User: What chemical problem does this site on a bacterial acyl carrier protein pose for a nanobody?

Advisor: It mixes exposed hydrophobic side chains with acidic and basic ones, so a binder has to cover a greasy surface while accommodating the charges around it. All structures and outcomes here are computed, with no binding measured.

User: Here is the target: MIRKEVLNNINDIFNDIFNDESIVITEASSAKDIDEWDSLNNIQIVVAVEKKFKIRFKASEISGWNNVGEMCDSIETLLQQK

And the starting nanobody, numbered sequentially rather than by an antibody scheme: QVQLVESGGGSVQAGGSLRLSCAASGSTSRIDIMGWFRQAPGKEREGVAALFTEDGAAYYANSVKGRFTVSLDNAKNTVYLQMNSLKPEDTALYYCAALVPGEGEYRSGDWMNYWGQGTQVTVSA

The two are predicted to dock like this:
């Protein structure tokens, strides 16, 4: 799965979770850019990503991401290990 | 199969406190996340707080952060929600929920696998 497809799937998850089709996710996106993005719905996003890509993140990975691009890096790494 | 039973709801005046409990039974060793959700009349159900069962790391919606505390008693498979400084806008039906990894598919708006029946919390001005 290519990087652009990974990012598009993540954007769909954000649109669904926030019920807001106008949200556009880029690799630079972070909780600072989206006021409604709190610690709880961050976990909801992570769970949705795990289910979508059929992967399992370590807690250290989740806490270490500074933006969506770093999340994409983790996803691609885990997909290569499948 | 997991069964969740909430208790501890009730009526309280603004500024008061309540403690909710959720006892889990059945195949509880596979539960990864336990959490609390609420639904006010005429509104969609929203997340309140959740924790990972492995280490107890807790996460909160911005609307309750600093006022609510979620905790877990591993020996009893029971999660608690301590609600302090309650406001009328906290009035809702409160649900306990649990996630078991690998069960079910992602569905819009439904990220938890098991849900309790709910316990009512009413906060009067």
């Amino acid at each position: 799965m290519i990087r652009k497809e990974v990012l598009n799937n993540i954007n769909d998850i954000f649109n669904d979770i926030f019920n807001d089709e106008s949200i556009v996710i880029t690799e630079a996106s972070s909780a600072k850019d989206i006021d409604e993005w709190d610690s709880l719905n961050n976990i909801q996003i992570v769970v949705a990503v795990e289910k979508k890509f059929k992967i399992r993140f370590k807690a250290s990975e989740i806490s270490g991401w500074n933006n969506v691009g770093e999340m994409c890096d983790s996803i691609e790494t885990l997909l290569q290990q499948k | 199969q997991v069964q969740l039973v909430e208790s501890g709801g009730g009526s309280v005046q603004a500024g008061g406190s309540l403690r909710l409990s959720c006892a889990a039974s059945g195949s509880t060793s596979r539960i990864d996340i336990m959490g609390w959700f609420r639904q006010a009349p005429g509104k969609e159900r929203e997340g309140v707080a959740a924790l990972f069962t492995e280490d107890g790391a807790a996460y909160y919606a911005n609307s309750v952060k600093g006022r609510f505390t979620v905790s877990l008693d591993n020996a009893k498979n029971t999660v608690y929600l301590q609600m302090n400084s309650l406001k009328p806008e906290d009035t809702a039906l409160y649900y306990c929920a649990a996630l078991v990894p690998g069960e079910g598919e992602y569905r819009s708006g439904d990220w938890m696998n098991y849900w309790g029946q709910g316990t009512q919390v009413t906060v009067s001005a």

What does D32Y do? In the binder's CDR1, D32 forms a salt bridge with target R56.

Advisor: The modelled interaction gets stronger, and this variant becomes the running best. Y32 hydrogen-bonds to target E50 and lies against both E50 and R56, while the backbone of binder G104 gains a hydrogen bond to target K51. A neutral ring with a hydroxyl probably suits this mixed-charge spot better than an acid.

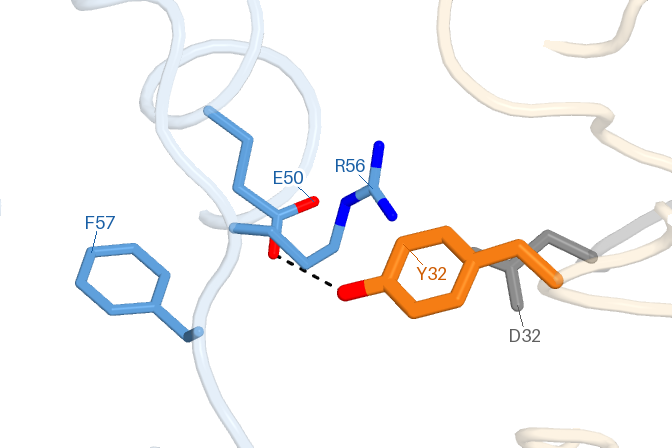
D32Y beside target E50, R56 and F57, with the old side chain gray, the new one orange and target residues blue. Here and below, any dashes link polar atoms that lie close in one sampled model; the text goes by what most predictions agree on, which may be fewer bonds.

User: What about W111F/M112L in CDR3? W111 rests on target I43, Q44 and V47, while M112 has no consistent contact.

Advisor: It underperforms in silico and is dropped. F111 keeps the same partners and L112 stays clear of the target, but CDR3 loses hydrogen bonds to target D16, Q44 and K51. Either change might unsettle the loop.

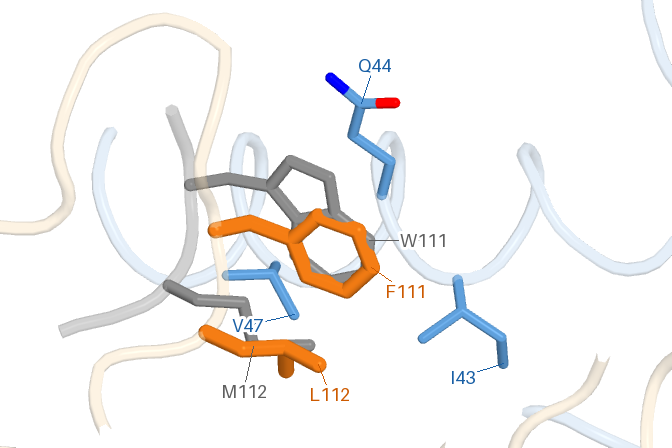
W111F/M112L with target I43, Q44 and V47.

User: And F52M/Y106F? F52 in CDR2 touches target I43 and I62. Y106 in CDR3 touches target I17, Q44, A48 and K51, and hydrogen-bonds to Q44.

Advisor: The pair is expected to enhance affinity, so both changes join the running best. M52 keeps only I62, and F106 has no lasting contact. Binder E105 gains a salt bridge to target K51, replacing backbone hydrogen bonds from E103 and G104, and binder Y59 gains contact with target L40. The loops may settle more favorably, though neither change can be credited alone.

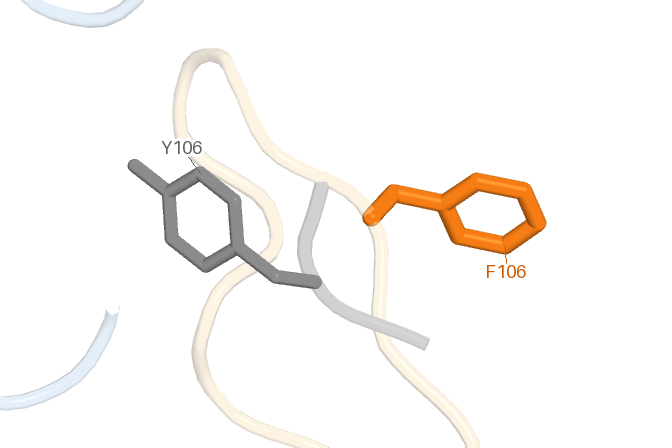
Y106F, with the old binder laid onto the new pose and no target residue close enough to draw.

User: How does Y32F/Y59P fare? Y32 engages target E50 and R56, and Y59 in CDR2 covers target S39, L40 and I43.

Advisor: The modelled interaction gets much weaker, so the running best stands. Without the hydroxyl, F32 loses E50 and only grazes R56. P59 keeps the same neighbors, but binder E105 loses target K51. The missing hydrogen bond and proline's backbone constraint are both plausible costs.

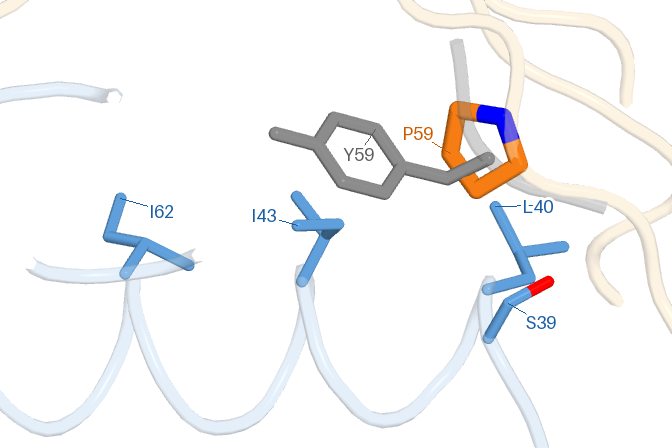
Y59P with target S39, L40, I43 and I62.

User: Consider A50P/S108G. A50 in CDR2 brushes target L40, and S108 in CDR3 hydrogen-bonds to target D16.

Advisor: This variant underperforms in silico and is set aside. P50 sits against L40, but G108 loses D16, and binder Y60 loses its backbone hydrogen bonds to target S39 and L40. New contacts with target I43 and A59 apparently fail to compensate. Proline may shift the neighboring strand that carries Y60.

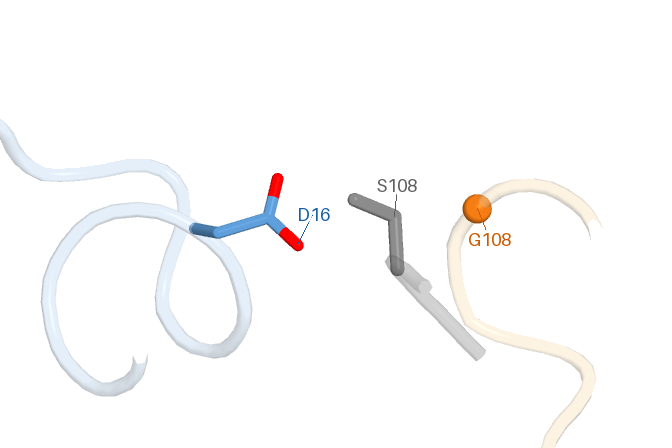
S108G with target D16.

User: What happens with I33L? This CDR1 isoleucine only skims target I43 and V47.

Advisor: Predicted affinity stays about the same, and I33 is retained. L33 makes fuller contact with I43, while binder M52 loses target I62 and binder E105 loses target K51. The gains and losses may simply cancel.

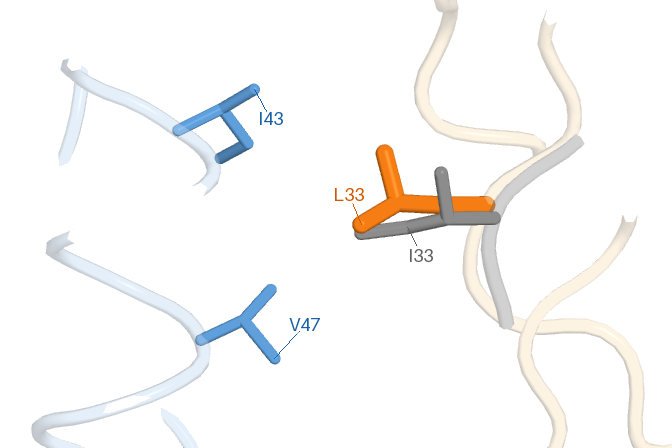
I33L with target I43 and V47.

User: And Y32E/M52F? Y32 meets target E50 and R56, and M52 touches target I62.

Advisor: A large reduction in affinity is expected, and neither change is kept. E32 forms a salt bridge with R56 but puts its negative charge close to E50. F52 trades I62 for I43, and binder E105 loses target K51. Repulsion is a likely contributor, though restoring the phenylalanine may also cost something.

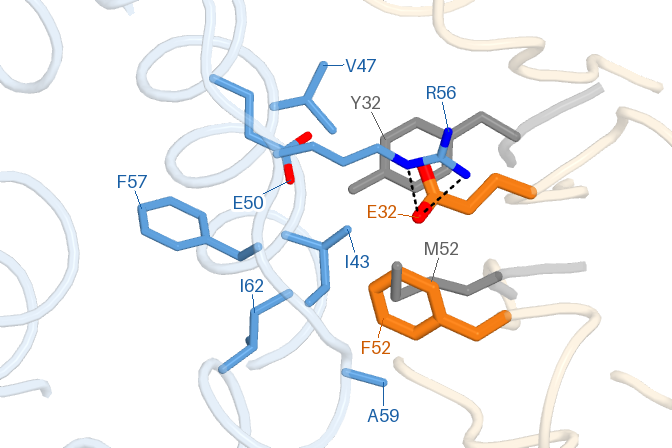
Y32E/M52F with target I43, V47, E50, R56, F57, A59 and I62.

User: What does Y59W do alone, given that Y59 covers target S39, L40 and I43?

Advisor: It underperforms in silico by a wide margin, so tyrosine stays. W59 touches the same residues, and binder E105 loses target K51. That loss also accompanies the neutral I33L, so the contacts explain little. The larger ring may fit poorly at the start of this target helix.

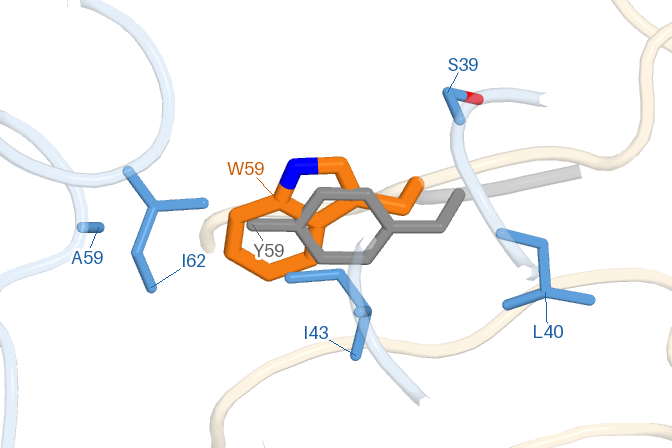
Y59W with target S39, L40, I43, A59 and I62.

User: Suppose the variant is A50I/Y59W. A50 is just within reach of target L40, and Y59 lies over S39, L40 and I43.

Advisor: The modelled interaction becomes far weaker than in the running best, which stays. I50 contacts L40 and I43, and W59 keeps the tyrosine's partners. However, binder Y60 and N62 lose backbone hydrogen bonds to target L40 and D38, respectively. Extra bulk may push this framework segment away, although Y59W is already costly alone.

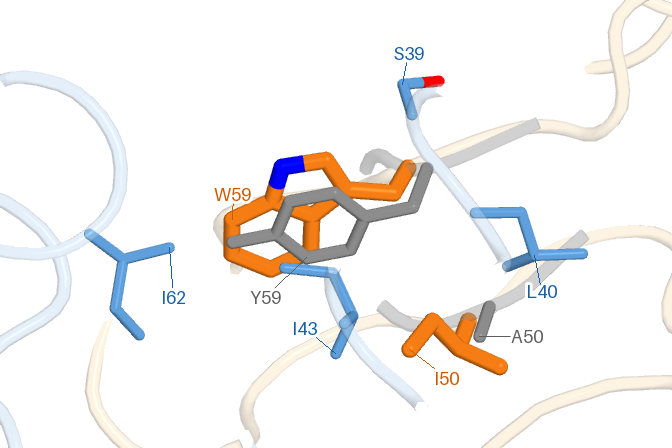
A50I/Y59W with target S39, L40, I43 and I62.

User: What about Y59W/S108N, with Y59 on that same patch and S108 hydrogen-bonded to target D16?

Advisor: This is expected to reduce affinity sharply and is discarded. W59 again keeps its neighbors, N108 hardly reaches D16, and target K51 exchanges binder E105 for F106. The tryptophan could account for the drop, so this says little about asparagine.

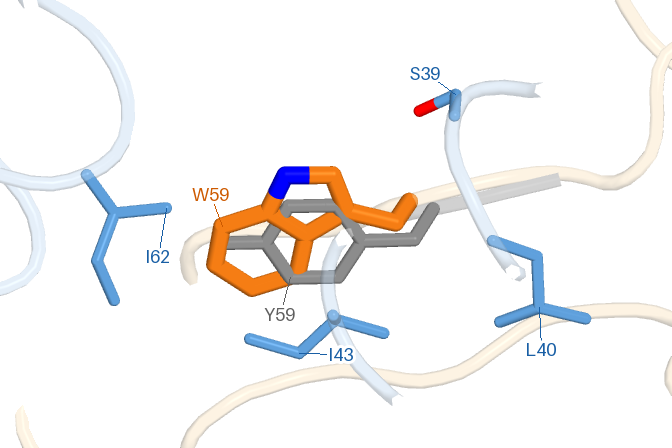
Y59W, from the paired variant, with target S39, L40, I43 and I62.

User: How about E105M/R107F in CDR3? E105 forms a salt bridge with target K51, and R107 grazes target D16.

Advisor: The modelled interaction weakens, leaving the running best unchanged. M105 has no stable contact, while F107 lies against target D16 and A48. Removing charges that complement the target may cost more than the ring returns, but the effects cannot be separated.

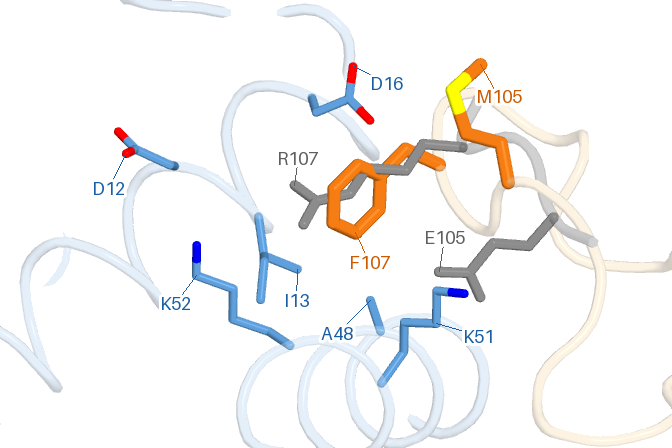
E105M/R107F with target D12, I13, D16, A48, K51 and K52.

User: And I33P/L99N? I33 lightly touches target I43 and V47, and L99 in CDR3 rests on V47.

Advisor: In silico it underperforms badly, and it is not carried forward. P33 contacts V47, and N99 hydrogen-bonds to target K51 instead. Binder Y60 and N62 lose backbone hydrogen bonds to target L40 and D38. A polar amide is probably a poor substitute for leucine beside valine, and proline may also reshape CDR1.

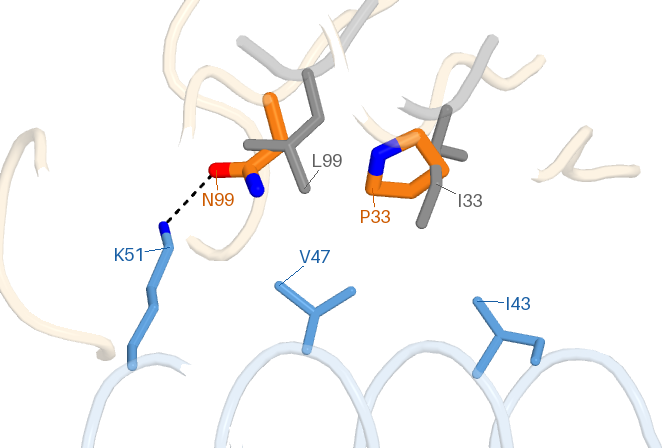
I33P/L99N with target I43, V47 and K51.

User: What follows from Y32L/E105G? Y32 engages target E50 and R56, and E105 pairs with target K51.

Advisor: The modelled interaction is much weaker, so both changes are dropped. L32 loses E50 and only brushes R56, G105 scarcely meets K51, and binder M52 loses target I62. Neither replacement offers a polar side chain to these charges, which plausibly contributes.

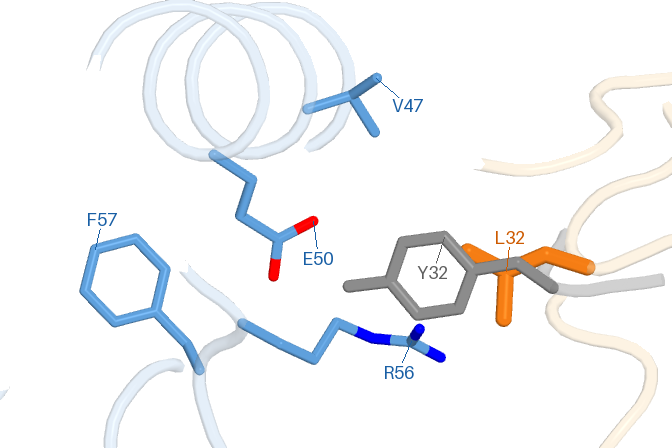
Y32L with target V47, E50, R56 and F57.

User: What about A57S/A58T in CDR2? Neither alanine makes regular contact with the target.

Advisor: It outperforms the running best in silico and takes its place. S57 and T58 also stay off the target, but binder M52 gains target I43, D55 gains A59, and F106 gains K51. The effect is presumably indirect, perhaps through the shape of CDR2. The E105 salt bridge to K51 disappears, suggesting it is dispensable.

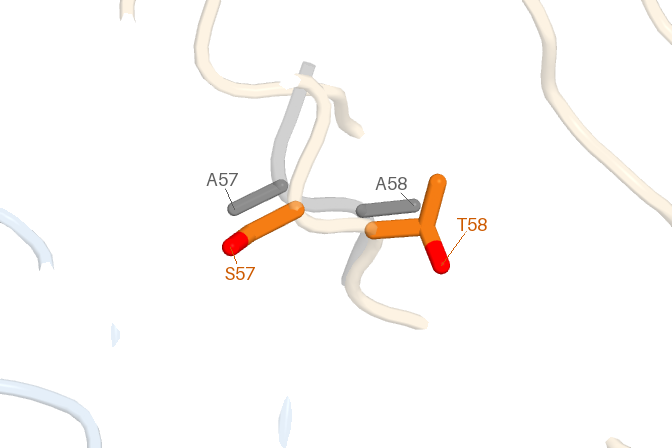
A57S/A58T, with no target residue close enough to draw.

User: And S108L? S108 now touches target I17 and makes a backbone hydrogen bond with target Q44.

Advisor: The modelled interaction is essentially unchanged, so serine remains. L108 preserves both contacts and adds target D16. A backbone bond can survive a side-chain swap, and placing leucine against an acid probably earns little.

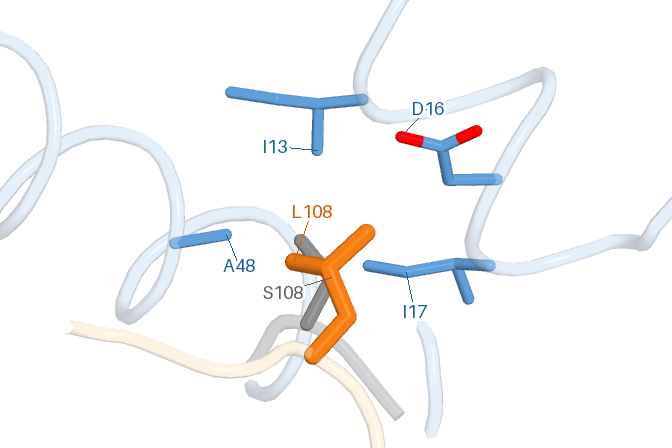
S108L with target I13, D16, I17 and A48.

User: How does Y32Q compare? Y32 hydrogen-bonds to target E50 and lies against both E50 and R56.

Advisor: Affinity is expected to fall, and tyrosine is kept. Q32 retains the hydrogen bond and the R56 contact but no longer lies against E50. This suggests that the ring's broad surface matters in addition to the hydrogen bond.

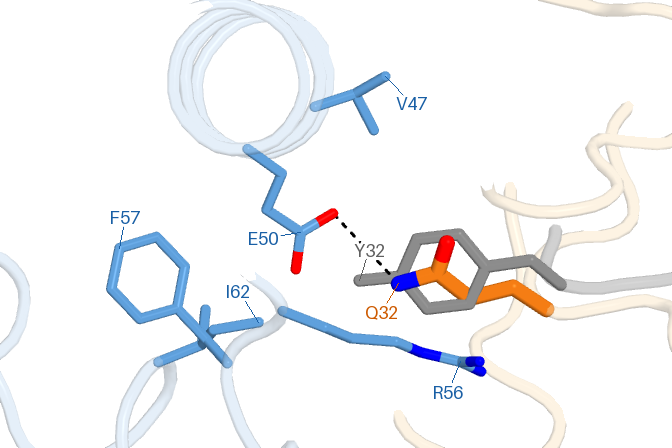
Y32Q with target V47, E50, R56, F57 and I62.

User: What does D55H/Y59R do in CDR2? D55 touches target A59, and Y59 covers target S39, L40 and I43.

Advisor: The modelled interaction gets far weaker, and the running best holds. Both new residues keep the old partners, though binder M52 loses target A59. Arginine's charge may be unwelcome over leucine and isoleucine, but the histidine's share is unknown.

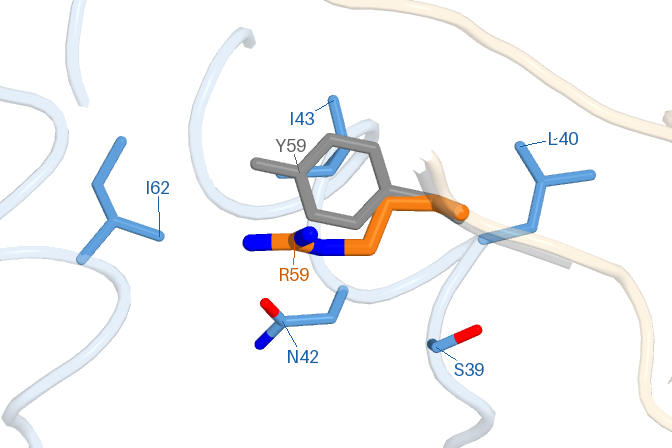
Y59R with target S39, L40, N42, I43 and I62.

User: And M112F/N113D? Neither CDR3 residue has a persistent target contact.

Advisor: The variant underperforms in silico and is not adopted. The new residues stay off the target too. Binder F106 gains target I17 and Q44, while binder W111 loses target L40. Changes at the base of the loop may reposition the tryptophan.

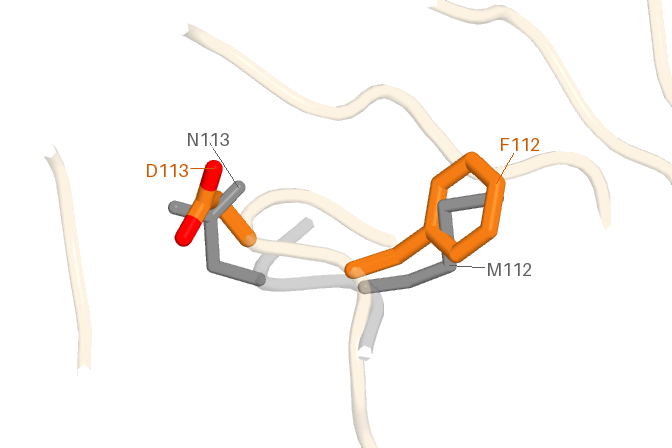
M112F/N113D, with no target residue close enough to draw.

User: Which design comes out best overall?

Advisor: The one carrying D32Y/F52M/A57S/A58T/Y106F. It far outperforms the start in silico, and its interface is predicted with confidence.

Its sequence is: QVQLVESGGGSVQAGGSLRLSCAASGSTSRIYIMGWFRQAPGKEREGVAALMTEDGSTYYANSVKGRFTVSLDNAKNTVYLQMNSLKPEDTALYYCAALVPGEGEFRSGDWMNYWGQGTQVTVSA

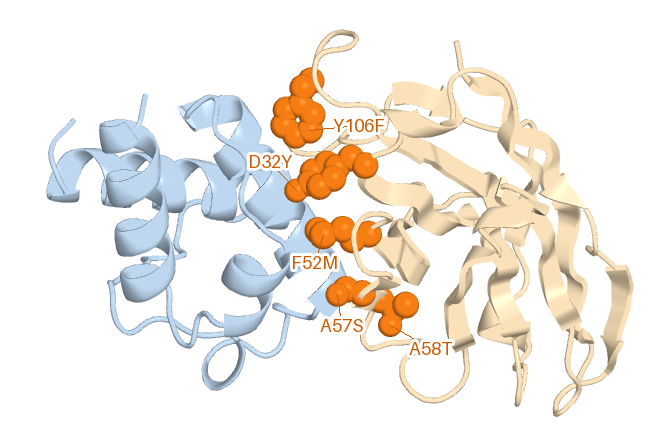
The final complex, with the target pale blue, the binder pale orange and side chains that differ from the start as orange spheres.

User: So what does this target want from a binder?

Advisor: The predictions favor hydrophobic cover along the target helix bearing L40, I43, V47 and A48, supplied by binder I33, M52, Y59, L99, F106 and W111. M52 also reaches target A59 and I62. At binder position 59 they favor tyrosine: tryptophan is costly alone, and variants containing proline or arginine also fare poorly.

At the charged rim, they favor tyrosine at binder position 32, offering a hydroxyl to target E50 and a ring to both E50 and R56. Binder Y60 and N62 anchor target D38, S39 and L40 through backbone hydrogen bonds. Binder positions 33 and 108 tolerate leucine, and the small polar pair S57 and T58 appears to help indirectly.

The models argue against an acid beside target E50 and against changes that disrupt those backbone bonds. Paired changes also suggest caution with CDR prolines, with a polar residue at binder position 99, and with the base of CDR3.